Mutational analysis of a minibinder against an anti-sigma factor antagonist

The target was the anti-sigma factor antagonist from Phycisphaerae bacterium.

Target sequence: MNLQDYENENGPVKRIEIDGEKATVTLSNDIDMDCSPDVRVALQVLIQRKIPVIHIDLREVPHMDSSGLATLIEALQRIKRYKGKLVLYGLQNRVKSVFEIAKLTDIFEIK

Starting binder sequence: GISKIEEIMEETMETGEELIKYFPLNSNSKYEVEDLFDVRMRALKIILEDELDEEELEELEKMMKKFSKKYKKKVDKKYKKNN

Structure prediction before any mutation:
């Protein structure tokens, strides 16, 4: 399976990098109902490989709605089942505010 | 315990009130607020499922369904009142 098949320069999944036991998924654009399926599929590929540490780079994501958050929750649950680790980083203020109001900041590791 | 689950659900209802305050009162926000409440409920299940036995997990699922319905009614009232 070629990881580049899941990448799109114009987003929402711009890049998937695997370096040893760590993968980094770089997202872009608003992550909403239209984009969330592509994010889910990319994460599912990494989860099926049981990658021990998955980082999600959100620096280019200005907004995320409930469908995007549901995708991340689902991924976290599946990753926990094989004792993997999910790390989010680069949250912009608008995305961070939604995480905070929904009380999600304590369940994710956020850098 | 079961009383702790009830306390957590009531605290989650308080989070739900803050969600209503955060989003504008229109039809698109109504569904977003409801969906975010459900996302929070799923997050709670992730936190709690390592700490709960099978009986407690069944009670958690029951309470999650009850409070999701309760919350949707509350949101419906808020949107009807302002429309």
């Amino acid at each position: 399976m070629n990881l580049q098949d899941y990448e799109n320069e114009n987003g929402p999944v711009k890049r998937i990098e695997i370096d040893g036991e760590k993968a980094t998924v770089t997202l872009s654009n608003d992550i909403d109902m239209d984009c969330s399926p592509d994010v889910r599929v990319a994460l599912q590929v990494l989860i099926q490989r049981k990658i021990p540490v998955i980082h999600i780079d959100l620096r280019e994501v200005p907004h995320m709605d409930s469908s995007g958050l549901a995708t991340l929750i689902e991924a976290l649950q599946r990753i926990k089942r094989y004792k993997g680790k999910l790390v989010l980083y680069g949250l912009q203020n608008r995305v961070k505010s939604v995480f905070e109001i929904a009380k999600l900041t304590d369940i994710f590791e956020i850098k | 315990g079961i009383s702790k689950i009830e306390e957590i659900m009531e605290e989650t209802m308080e989070t739900g009130e803050e969600l209503i305050k955060y989003f504008p009162l229109n039809s698109n926000s109504k569904y977003e607020v409801e969906d975010l409440f459900d996302v929070r409920m799923r997050a709670l299940k992730i936190i709690l499922e390592d700490e709960l036995d099978e009986e407690e997990l069944e009670e958690l699922e029951k309470m999650m369904k009850k409070f999701s319905k309760k919350y949707k009614k509350k949101v419906d009232k808020k949107y009807k009142k302002n429309n």

All structures and binding outcomes described here were computed, and none was measured experimentally.

1. The first mutation was L36M, in helix 2 of the binder, where leucine lay against target S66 and V98. Predicted affinity was essentially unchanged, and the starting design was retained. The methionine still met target S66 but reached L69 in place of V98, apparently trading one nonpolar contact for another of similar worth.

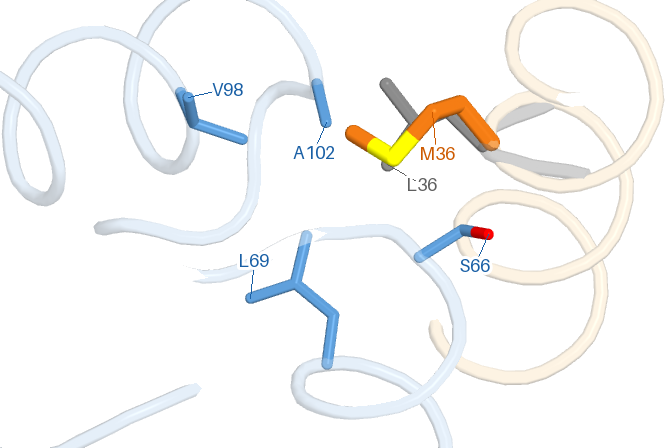
Binder mutation L36M, with the old side chain in gray, the new one in orange, and target S66, L69, V98 and A102 in blue. Here and below, any dashes link polar atoms that lie close in one sampled model; only those that persist from model to model count as bonds in the text.

2. I46V shortened a helix 2 residue that touched target L76, Q77 and K80 and made a backbone hydrogen bond to K80. The variant was predicted to bind more tightly and became the best design so far. Valine kept those neighbors without the hydrogen bond, while binder V39 gained contact with target S66, and binder A43 with target I73. The smaller side chain may have let the helix settle closer.

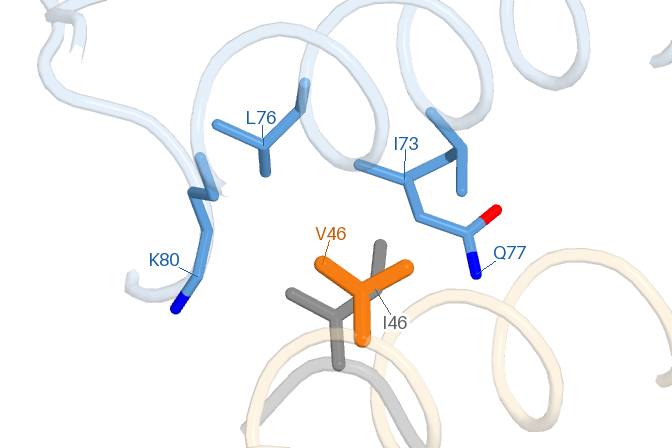
Binder mutation I46V with target I73, L76, Q77 and K80.

3. E18L/R40D changed two binder residues that engaged target K103: E18 in helix 1 formed a salt bridge with it, and R40 in helix 2 leaned on it and hydrogen-bonded to its backbone. Predicted affinity decreased sharply, and the pair was discarded. The variant could not be placed reliably on the target, so its contacts were unknown. Losing both links to K103 may have been costly, as may placing a carboxylate near nonpolar target residues, but the two mutations were not separated.

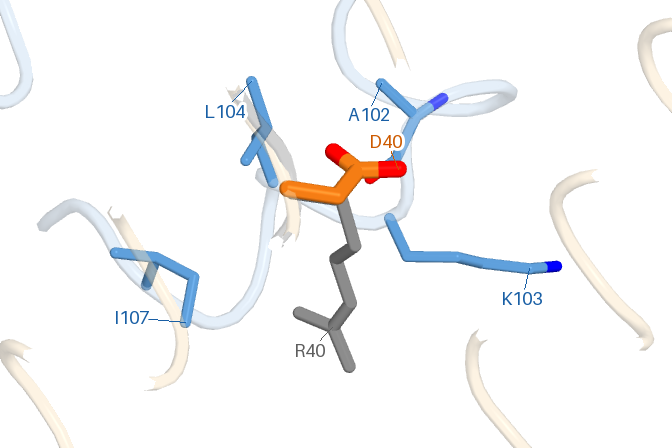
Binder mutation R40D, with the variant laid onto the earlier design's pose, beside target A102, K103, L104 and I107.

4. In F23M/R42N, the original loop phenylalanine grazed target I101, and the helix 2 arginine lightly touched target A70, I73 and E74. The combination was predicted to impair binding and was dropped. M23 had no stable contact, N42 only brushed target I73, and binder T15 lost its contact with target A102. A thinner interface probably accounted for the decline, although either mutation could have been responsible.

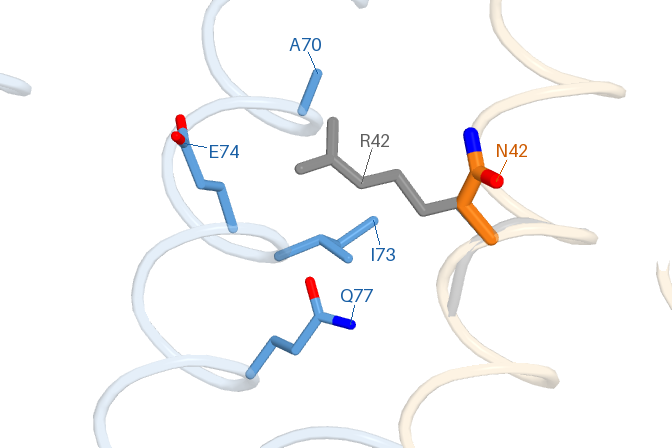
Binder mutation R42N with target A70, I73, E74 and Q77.

5. R40V/R42F replaced both helix 2 arginines, the first hydrogen-bonded to the backbone of target K103 and the second skimming target A70, I73 and E74. Predicted affinity increased, and both mutations were carried forward with I46V. V40 rested on target A102, and F42 on target I73 and E74. Binder Y22 and V46 gained contacts with target S97 and I73, respectively, while binder A43 lost target I107. Nonpolar packing plausibly outweighed the lost hydrogen bond, though neither mutation could be credited alone.

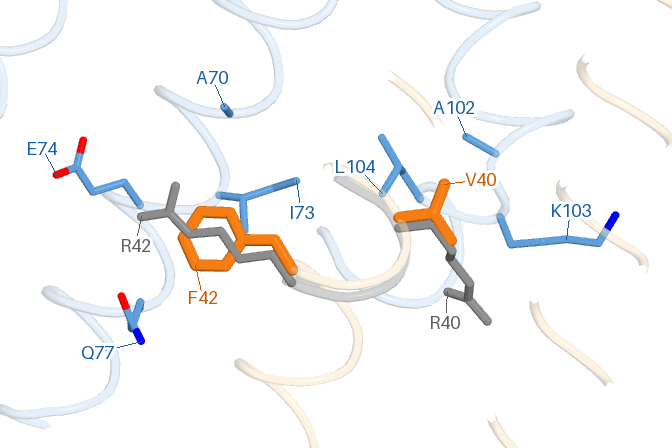
Binder mutations R40V/R42F with target A70, I73, E74, Q77, A102, K103 and L104.

6. E18K/E58K reversed two binder charges. In the best design so far, E18 only grazed target I101, and E58 in helix 3 had no lasting contact. The variant was predicted to bind about as tightly and was not adopted. K18 sat near the like charge of target K103, and K58 stayed off the interface. Any repulsion seemed mild, perhaps because flexible lysines can turn toward solvent.

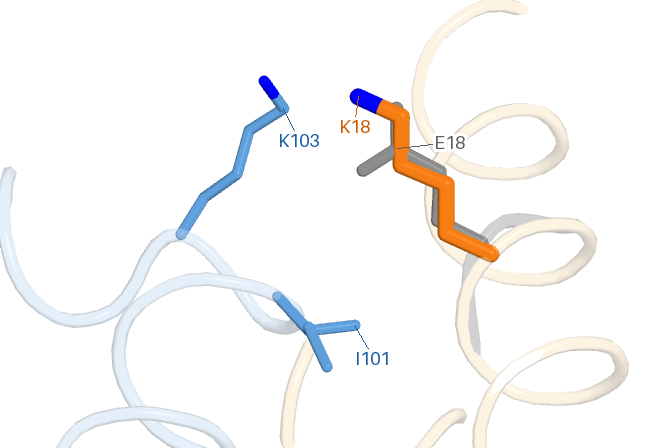
Binder mutation E18K with target I101 and K103.

7. L36Y/V46M enlarged two helix 2 residues: L36, which touched target S66, and V46, which sat among target I73, L76 and Q77. This design was predicted to bind far more weakly and was set aside. Y36 hydrogen-bonded to the backbone of target M64 and contacted D65, S66, L69 and V98. However, M46 no longer reached target I73, and binder E32 lost its packing and hydrogen bonds with target S66. The added bulk may have disturbed interactions worth more than those it created.

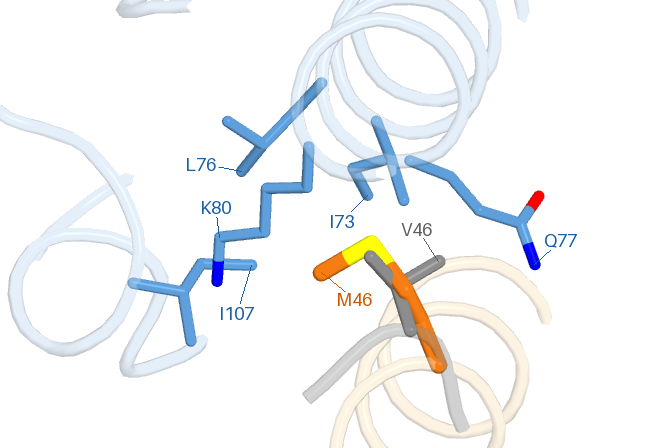
Binder mutation V46M with target I73, L76, Q77, K80 and I107.

8. E18Q/V46M neutralized the glutamate that brushed target I101 and again lengthened the valine beside target I73, L76 and Q77. A large decrease in predicted affinity followed, and neither mutation was kept. Q18 lightly touched target I101 and K103, and M46 retained the valine's neighbors. Elsewhere, binder E32 stopped packing against target S66, and binder D50 lost its salt bridge to target K80. Because this trial and the previous one shared V46M, a poor fit of methionine was the simplest inference, although it was never tested alone.

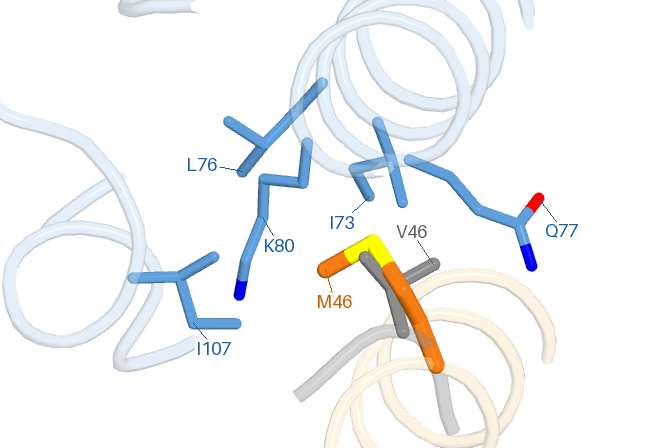
Binder mutation V46M in the E18Q/V46M variant, with target I73, L76, Q77, K80 and I107.

9. E32Y/E49L replaced two helix 2 glutamates. E32 lay against target D65, despite their like charges, and hydrogen-bonded to the side chain and backbone of target S66; E49 touched and hydrogen-bonded to target Q77. The pair was predicted to impair binding severely and was rejected. Y32 contacted target D65 and hydrogen-bonded to the M64 backbone, while L49 met target Q77 without a hydrogen bond. Binder L36 gained target V98, but binder V46 lost target L76, and binder D50 lost its salt bridge to target K80. The new contacts apparently could not replace the original polar ones.

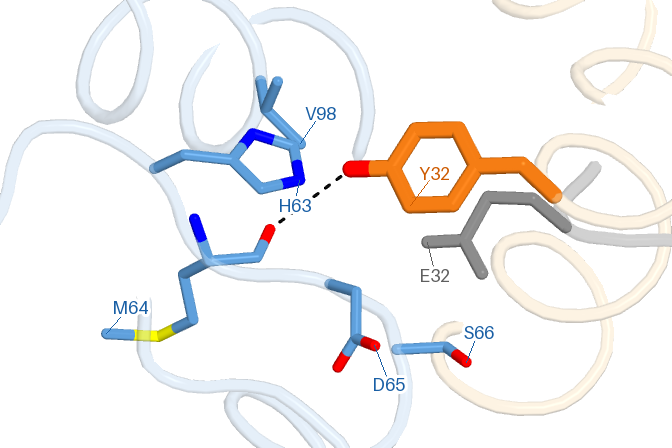
Binder mutation E32Y with target H63, M64, D65, S66 and V98.

10. S68A removed a hydroxyl from a binder helix 3 residue with no persistent target contact. The variant was predicted to bind much more weakly and was not retained. No dependable bound arrangement emerged, and the contacts did not explain the result.

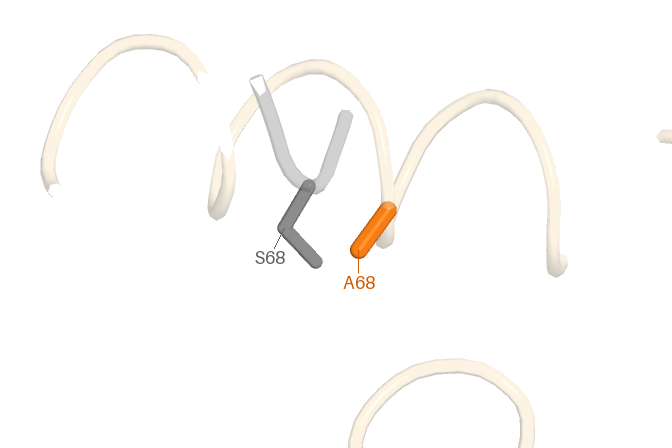
Binder mutation S68A, with no target residue close enough to be drawn.

11. I47K put a charge at a helix 2 position that rested against target I107. Predicted affinity held roughly level, so isoleucine stayed. Lysine touched the same target residue, suggesting that its hydrocarbon stem could stand in for isoleucine.

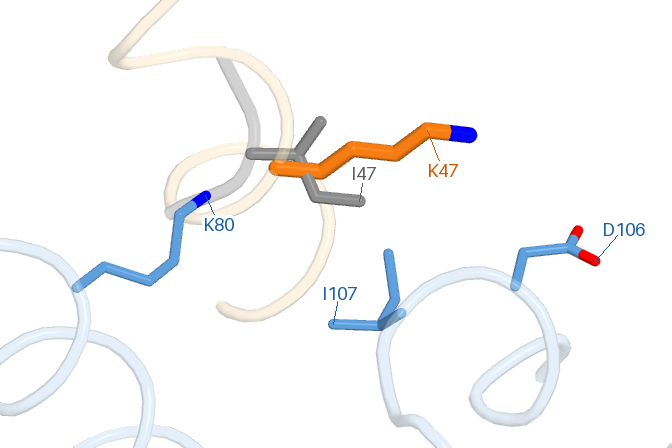
Binder mutation I47K with target K80, D106 and I107.

12. I2Y altered the start of binder helix 1, where isoleucine made no regular contact with the target. No appreciable change in binding was predicted, and the best design so far stood. Tyrosine also remained clear of the target, which probably explained the indifference.

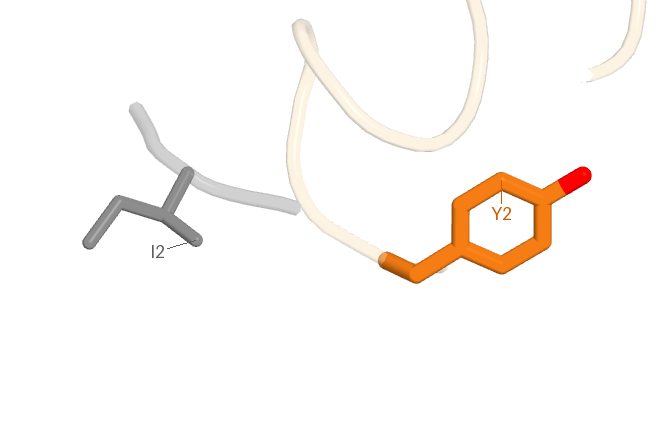
Binder mutation I2Y, with the old binder laid onto the new pose and no target residue near enough to be drawn.

13. K45Y replaced a helix 2 lysine that lacked a stable partner on the target. The mutation was predicted neither to improve nor to impair binding noticeably, and it was left out. Tyrosine just reached target Q77, presumably too slight a contact to matter.

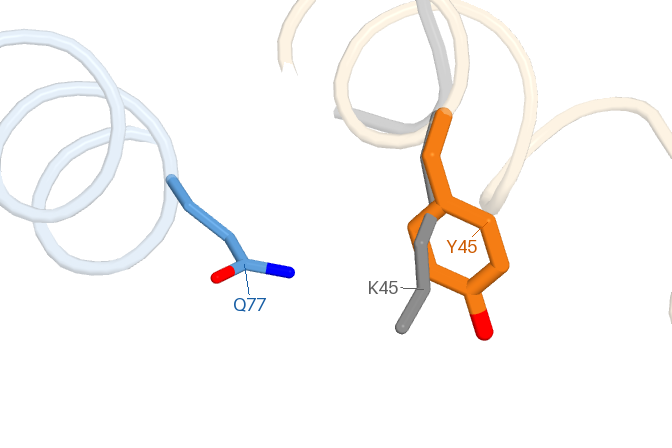
Binder mutation K45Y with target Q77.

14. F23W/A43M enlarged the binder loop residue that now skimmed target V98 and the helix 2 alanine that touched target I73. Predicted affinity decreased greatly, and the variant was discarded. W23 lay against target V98 and I101, and M43 against target K103, L104 and I107. Meanwhile, binder V46 parted from target L76, and binder D50 lost its salt bridge to target K80. One or both larger side chains may have wedged that end of helix 2 away.

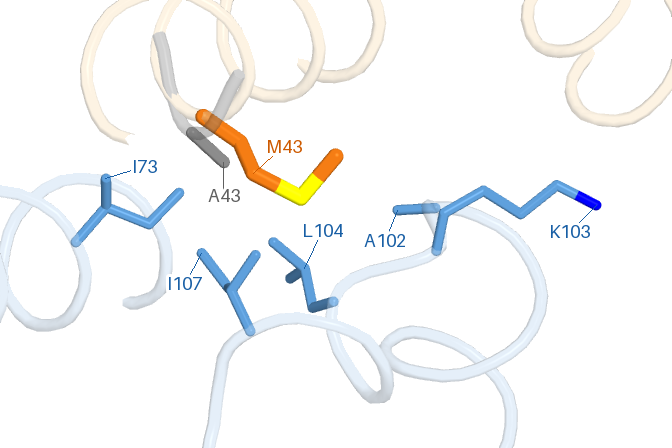
Binder mutation A43M with target I73, A102, K103, L104 and I107.

15. E32A/E49D shortened the binder glutamates that hydrogen-bonded to target S66 and Q77, respectively. The resulting design was predicted to bind more weakly and was not carried forward. Neither new residue held a contact with the target. Aspartate preserved the charge at position 49 but seemed to lack the reach. As in trial 9, the glutamates changed together, so their separate contributions remained unresolved.

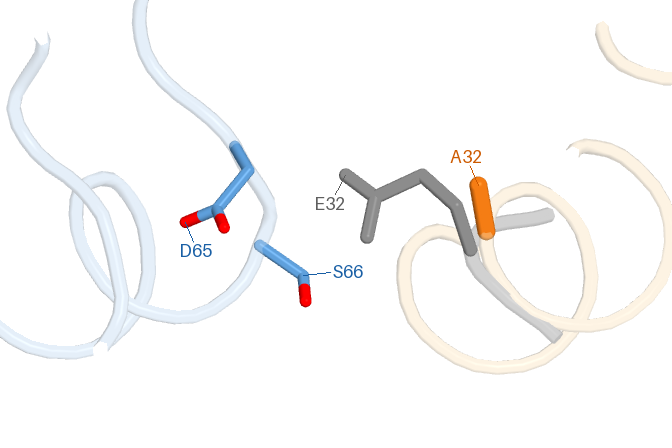
Binder mutation E32A with target D65 and S66.

16. K4Y exchanged a helix 1 lysine that had no sustained target contact. Predicted affinity stayed about the same, and the mutation was not adopted. Tyrosine likewise found no partner, consistent with a position outside the interface.

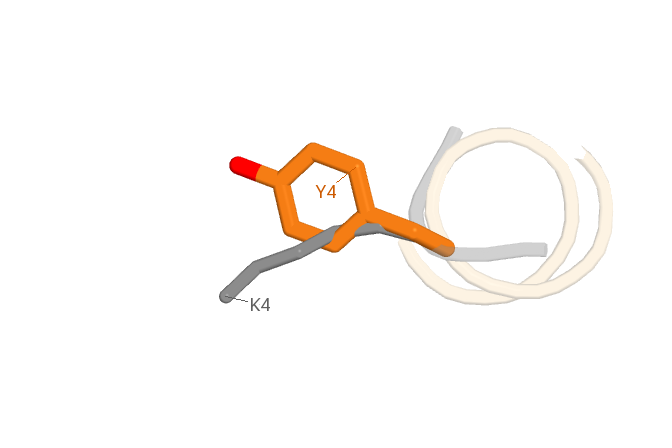
Binder mutation K4Y, with no target residue close enough to be drawn.

The best design overall was that of trial 5, carrying R40V/R42F/I46V. It was predicted to bind more tightly than the starting design, and its interface was modelled with confidence.

Final binder sequence: GISKIEEIMEETMETGEELIKYFPLNSNSKYEVEDLFDVVMFALKVILEDELDEEELEELEKMMKKFSKKYKKKVDKKYKKNN

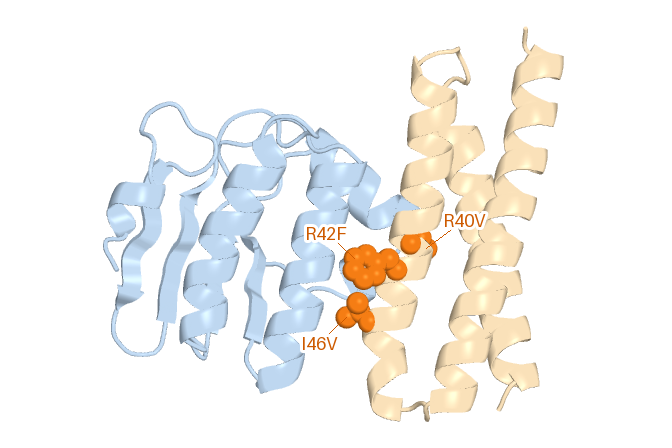
The whole final complex, with the target in pale blue, the binder in pale orange, and the side chains changed by R40V/R42F/I46V as orange spheres.

The predictions favored a binder whose helix 2 carried a closely fitted nonpolar center with polar contacts at either end. In the center, they favored valine at position 46 against target I73, L76 and Q77, and the pairing of valine at 40, on target A102, with phenylalanine at 42, on target I73 and E74. Binder L36, V39, A43 and I47 completed this face, with methionine tolerated at 36 and lysine at 47. At the ends, the favored design kept glutamates at 32 and 49 to hydrogen-bond with target S66 and Q77, and D50 to pair with target K80. From helix 1, binder T15, L19 and Y22 covered target S97, I101, A102 and K103, although these binder positions were never varied.

The predictions disfavored combinations that placed tyrosine at 36 or methionine at 43 or 46, or that replaced both E32 and E49. They also disfavored E18L/R40D, F23M/R42N and, for unexplained reasons, S68A. Tyrosines at the margin of the interface or beyond it brought no predicted gain. Above all, the predictions favored side chains that fitted this target without displacing the polar contacts at S66 and K80 over bulkier ones that simply touched more of it.